The starting design is a 91-residue minibinder that lays two helices against its target, a DUF4286 family protein from Alphaproteobacteria. All structures and binding effects described here are computed, and only experiments could confirm them.

Starting design: SNQEVLLGEYLKIAAKVFLLMEVVDDQIDMLEQSGKDVAKAEELFEAFQATYDEFNKAVGEGGELKEKIRLLKKAYKQLKEAEKVAKEIAR

Target: MIHMVMVDIAPEQEAAFNEWYENVHIPEILACPGWRAATRRLVDEGGPKYAALYEIDGPEVYDTPEFNAIKGFGPFTAFVTNFRRIRLKPIPGRPGDWVVAS

Here is the predicted structure of the unmutated complex.
């Protein structure tokens, strides 16, 4: 299952937000049960400006004390705007693996 | 200054809305996963989302701080209504 969040961040906090996200937030999330991988991207067109994608085991990952202790954006929470959350599950009966170029 | 007071109020309500939004969204998802009918809670959450969209538009347009606070306070009330209904469904 893929968990995706997209946000804008107030410009004055952007540099600190990116550093905190990469050095604190992602490591803390990946230490939670069932959070397997993470990546961040700039959204090329149409915003919000930043996207974070996570590989997760399933919806049960949200129900852990570890995740609930760290969810949100810590000291940056009030500066986040245009928050969107999208969950992607496998199409029924299909593996959902990456198809790579040979 | 009055601007400093308004900025403090803005930051406080912005954080409250964000955190409550995640709590309510998670509550609705958990109820639906357990087989409950969440339609009423989802309808109220969608009303919140419409107000949140207005707030985000005001941010992008450089809107006045007082108007952004007003929208966030409205959004917070809508989230509290959705939370109340989600708790009733959970009973």
């Amino acid at each position: 299952m893929i968990h995706m969040v997209m946000v804008d961040i107030a410009p004055e906090q952007e540099a600190a937000f990116n550093e905190w996200y990469e050095n604190v937030h992602i490591p803390e999330i990946l230490a939670c049960p069932g959070w397997r991988a993470a990546t961040r991207r700039l959204v090329d067109e149409g915003g919000p400006k930043y996207a974070a994608l996570y590989e997760i085991d399933g919806p049960e990952v949200y129900d852990t004390p570890e995740f609930n202790a760290i969810k949100g954006f810590g000291p940056f929470t009030a500066f986040v705007t245009n928050f969107r959350r999208i969950r992607l599950k496998p199409i029924p009966g299909r593996p959902g693996d990456w198809v790579v170029a040979s | 200054s009055n601007q400093e007071v308004l900025l403090g109020e803005y930051l406080k309500i912005a954080a409250k809305v964000f955190l409550l939004m995640e709590v309510v969204d998670d509550q609705i998802d958990m109820l639906e996963q357990s087989g409950k009918d969440v339609a009423k809670a989802e309808e109220l959450f969608e009303a919140f989302q419409a107000t949140y969209d207005e707030f985000n538009k005001a941010v992008g347009e450089g809107g006045e701080l007082k108007e952004k606070i007003r929208l966030l306070k409205k959004a917070y009330k809508q989230l509290k209504e959705a939370e109340k209904v989600a708790k009733e469904i959970a009973r």

Along the binder's first helix, L11, A14 and A15 surround target A78, while F18 and M21 meet target F83. Farther on, the binder's acidic D25, D26 and D29 form salt bridges with a basic patch made of target K71, R85 and R87. The second helix sets Y52, F55, N56 and V59 against the target loop from T81 to F83. This design is the current lead until a mutant outperforms it.

With F18S, predicted binding weakens sharply. The binder's phenylalanine rests among target F73, T77, V80 and F83, whereas the serine mutant cannot be placed reliably on the target. Serine is probably too short to engage this site.

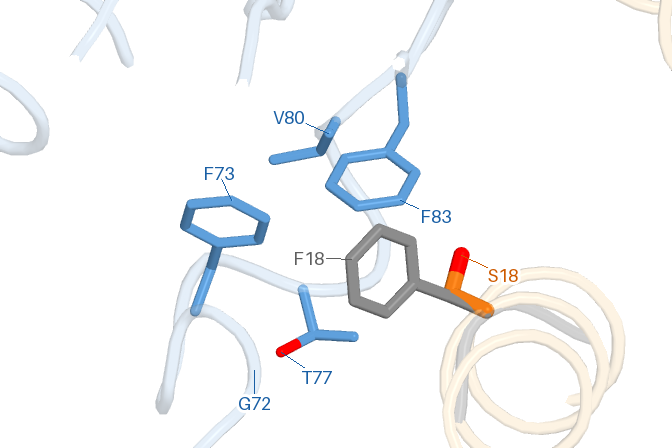
F18S overlaid on the earlier pose near target F73, T77, V80 and F83, with the old side chain gray, the new one orange and target residues blue. Only one of the repeated predictions is pictured each time, with dashes for its possible hydrogen bonds; the text follows the consensus of the predictions, so the two can differ.

As for M21I, the binder is expected to end up binding far worse. Its methionine lies against target F83, and with isoleucine no clear binding arrangement emerges. A flexible, unbranched chain may reach that ring in a way a shorter, branched one cannot.

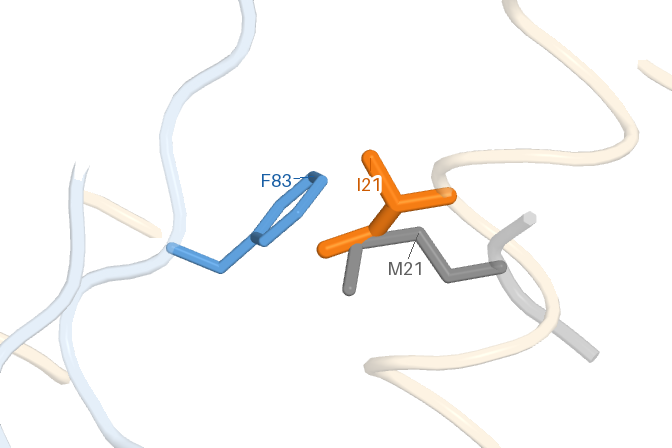
M21I beside target F83.

The thing to know about Y52T is that it greatly weakens the modelled interaction. This second-helix tyrosine hydrogen-bonds to the backbone of target F83, and the mutant's position on the target is uncertain. Threonine also carries a hydroxyl, but presumably holds it too close to the helix to span the gap.

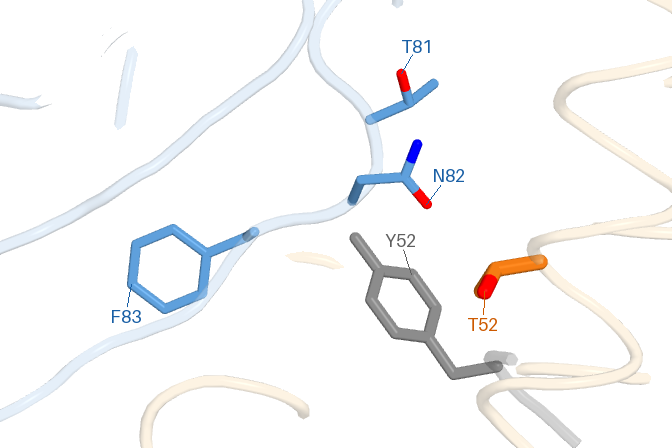
Y52T beside target T81, N82 and F83.

Predicted binding after F18W is far worse than that of the current lead. Tryptophan keeps an aromatic side chain where phenylalanine met target F73 and F83, yet yields no dependable complex. Its larger ring system may not fit the space.

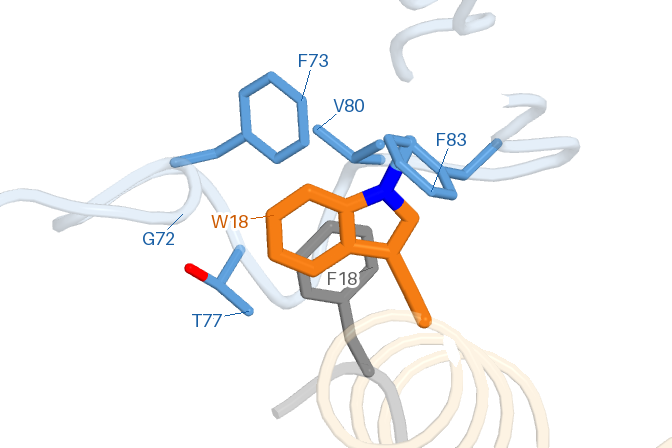
F18W with target G72, F73, T77, V80 and F83.

With Y10F, computed binding falls steeply. The first-helix tyrosine only grazes target A78, but removing its hydroxyl leaves the binder without a settled placement. So faint a contact does not explain the loss.

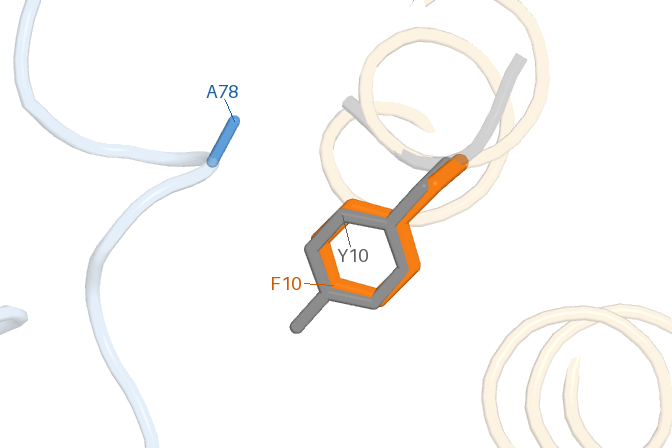
Y10F superimposed on the earlier pose, near target A78.

As for A14Y, the binder comes out binding much worse in the prediction. Its alanine sits against target A78, and the mutant has no convincing docked position. Alanine lets helices approach closely, so a bulky tyrosine could hold them apart.

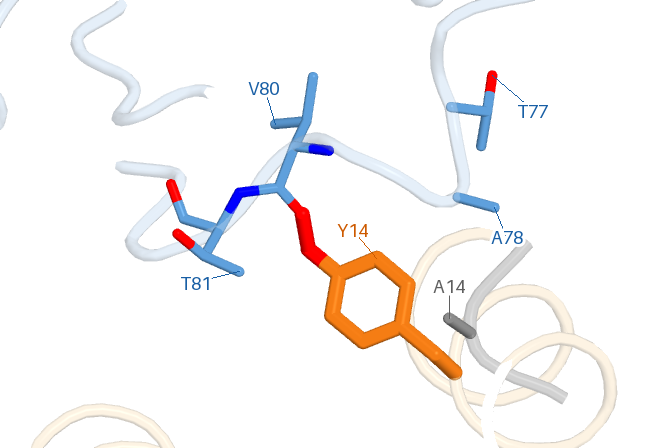
A14Y with target T77, A78, V80 and T81.

The point about F18D is that it severely weakens the predicted interaction. The phenylalanine's packing gives way to an uncertain complex. Aspartate would bring a negative charge toward target F73, V80 and F83, which probably offer little to repay the cost of stripping away its water.

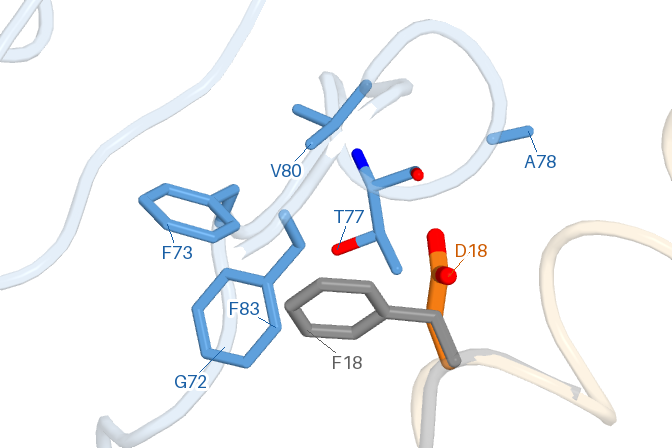
F18D overlaid on the earlier pose, near target F73, T77, V80 and F83.

Expected binding after V59H is well below that of the current lead. The binder's valine, on the second helix, touches target T81, while the histidine mutant finds no reliable fit. A larger, more polar ring may be hard to accommodate against this loop.

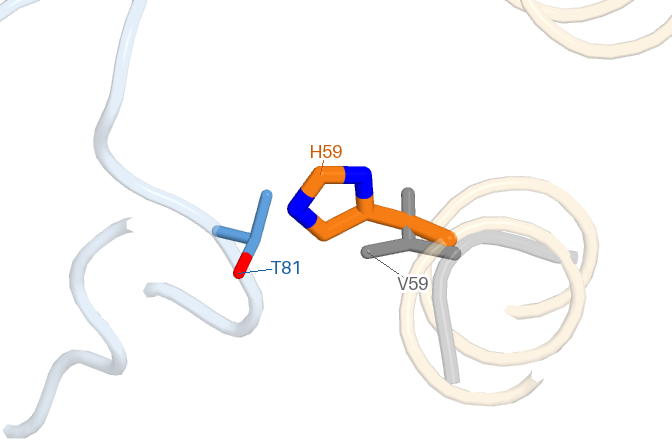
Binder V59H superimposed on the earlier pose, beside target T81.

With F18E, modelled binding weakens greatly. No trustworthy arrangement replaces the ring's contacts around target F73 and F83. Glutamate reaches farther than aspartate but fares similarly, suggesting that negative charge is unwelcome here at either length.

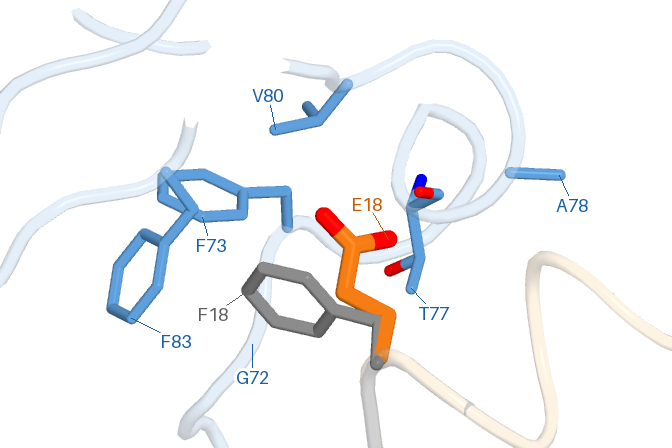
F18E laid over the earlier pose, near target F73, T77, V80 and F83.

As for M30V, the binder is predicted to bind better. Methionine at this first-helix position touches target D63, whereas valine meets target P59, and binder E22 gains a contact with target K71. A compact nonpolar side chain against proline is plausibly a better match than a long one against an acid. This mutant becomes the current lead.

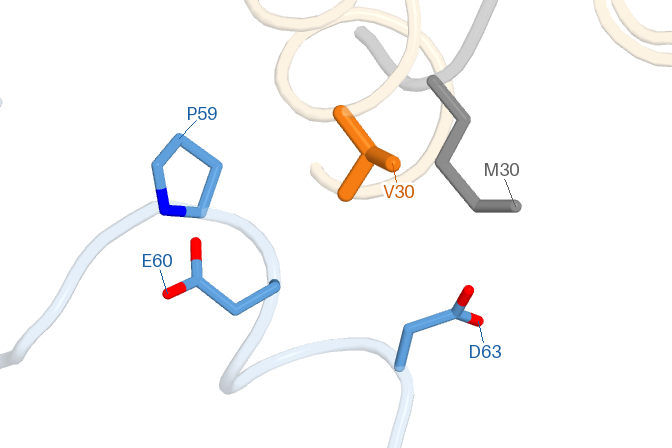
M30V with target P59, E60 and D63.

The thing to know about M21I, now made alongside V30, is that it again greatly weakens the computed interaction. Replacing the methionine that touches target F83 leaves the binding geometry unresolved, so the gain at binder position 30 evidently cannot compensate.

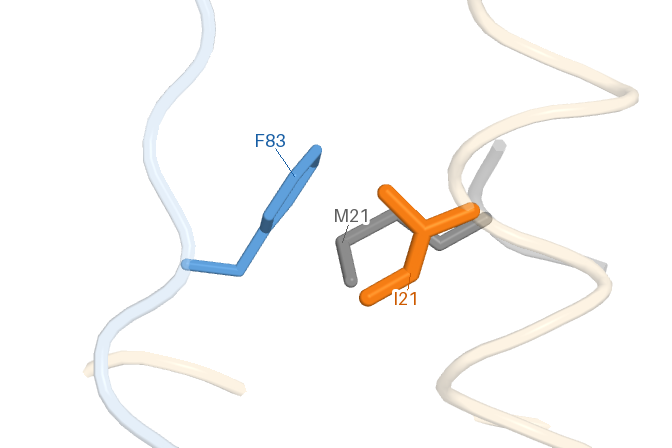
M21I overlaid on the earlier pose, beside target F83.

Predicted binding after D29T is far better than that of the current lead. The aspartate forms salt bridges with target R85 and R87. Threonine gives these up, stays against R87, and also nestles against target P59 and Y62. Binder E22 picks up a salt bridge with target R85, while binder V30 loses its contact with target P59.

A small, neutral side chain with a methyl group may suit the proline and tyrosine rings better, especially when other acids can serve the arginine. The current lead now carries D29T/M30V.

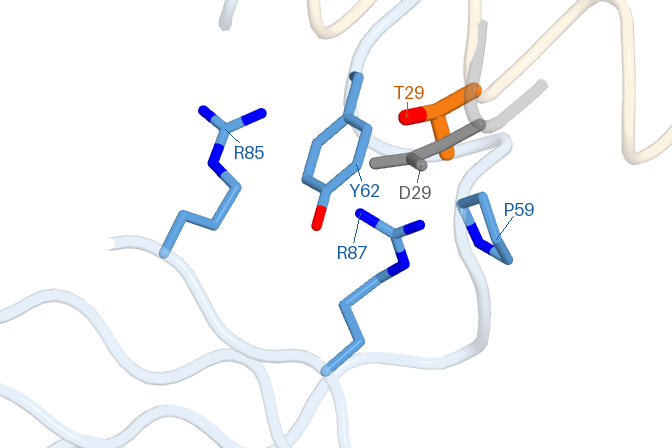
D29T with target P59, Y62, R85 and R87.

With F18N, modelled binding improves. Phenylalanine's packing against target G72, F73, T77, V80 and F83 is exchanged for hydrogen bonds to the backbone of T77 and V80. Elsewhere, binder L19 shifts from target T77 to K71, binder Y52 adds a hydrogen bond to the backbone of target N82, and binder D53 pairs with target R84. Binder E22 loses its salt bridge with target R85.

Asparagine's neutral amide seems to have the reach and hydrogen-bond donor needed for this backbone, whereas serine is shorter and the charged acids cannot donate. Those edits were made before D29T/M30V, however, so the comparison is imperfect. F18N joins the current lead.

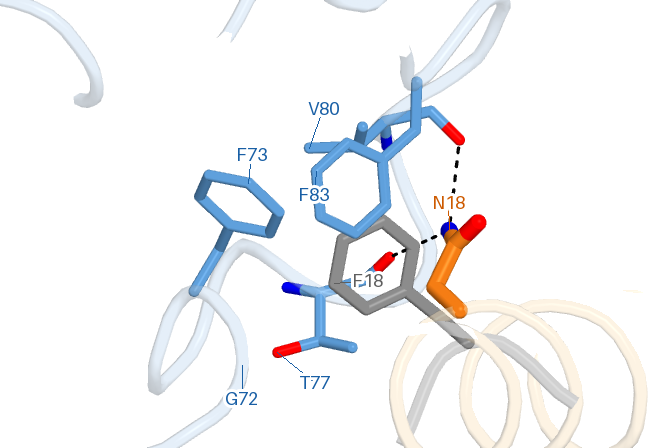
F18N with target G72, F73, T77, V80 and F83.

As for Y52M, the binder ends up with much poorer predicted binding. Tyrosine hydrogen-bonds to the backbone of target N82 and F83 and lies along N82 through R84, but methionine makes no lasting contact. Binder N56 gains a hydrogen bond to target N82, while binder L19 and E22 lose touch with target K71 and F83, respectively. Together with Y52T, this suggests that the loop needs both tyrosine's ring and the hydroxyl at its tip.

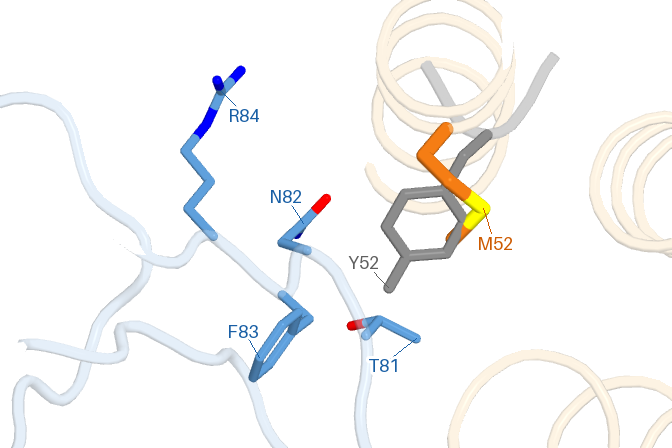
Y52M with target T81, N82, F83 and R84.

The point about T29W is that it leaves the predicted strength of the interaction about the same. Tryptophan keeps the contacts with target P59, Y62 and R87 and reaches target M1, but lacks threonine's hydrogen bond to R87. Binder N18, D26 and V30 gain contacts with target F83, R87 and Y62, respectively, while binder L19 and D53 let go of target K71 and R84. The gains and losses may cancel, and the current lead keeps T29.

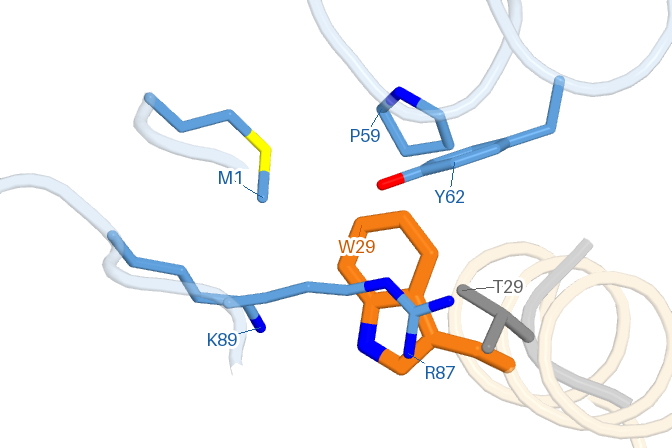
T29W with target M1, P59, Y62, R87 and K89.

Computed binding after E22Y is worse than that of the current lead. The first-helix glutamate touches target K71 and F83 and hydrogen-bonds to the backbone of target G72. Tyrosine spreads farther, reaching target F67, F73 and R85, but the hydrogen bond disappears, as does binder L19's contact with target K71. Broader packing apparently does not replace that bond and a negative charge near the basic patch, so E22 stays.

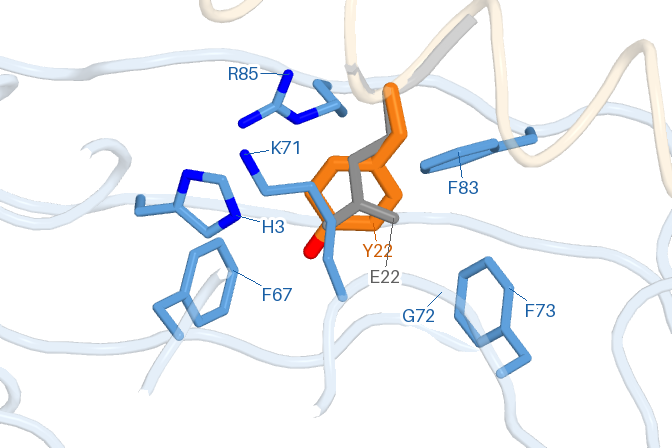
E22Y with target F67, K71, G72, F73, F83 and R85.

The best design overall carries F18N/D29T/M30V. It has a confidently modelled interface and is predicted to bind far better than the starting design.

Final design: SNQEVLLGEYLKIAAKVNLLMEVVDDQITVLEQSGKDVAKAEELFEAFQATYDEFNKAVGEGGELKEKIRLLKKAYKQLKEAEKVAKEIAR

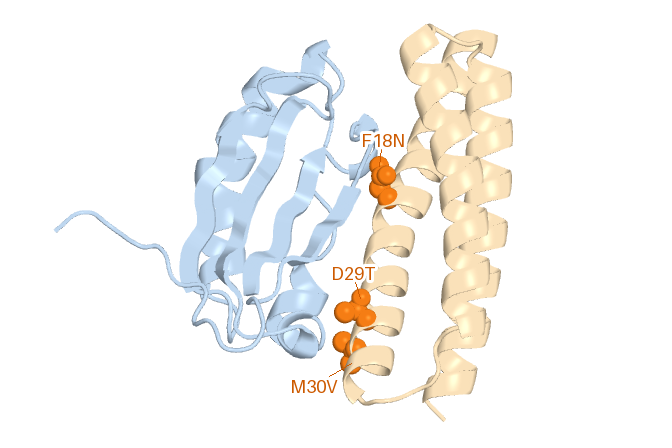
The whole final complex, with the target pale blue, the binder pale orange and the side chains changed by F18N/D29T/M30V as orange spheres.

Against this target, the predictions favor side chains that hydrogen-bond to its backbone: asparagine at binder position 18 for target T77 and V80, glutamate at 22 for target G72, and tyrosine at 52 for target N82 and F83. They also favor closely fitting nonpolar residues, with the binder's small A14 against target A78, flexible M21 against target F83, and compact V59 against target T81.

In the preferred model, binder D25, D26 and D53 pair with the target's positive charges, but binder position 29 does better with a neutral residue against target P59 and Y62, where threonine and tryptophan perform comparably. Valine is favored over methionine at binder position 30, and Y10 is worth keeping, though neither has a clear contact in the final complex. On the binder, the predictions argue against serine, tryptophan or an acid at 18, bulky rings at 14 and 59, isoleucine at 21, tyrosine at 22, and giving up the tyrosine at 52.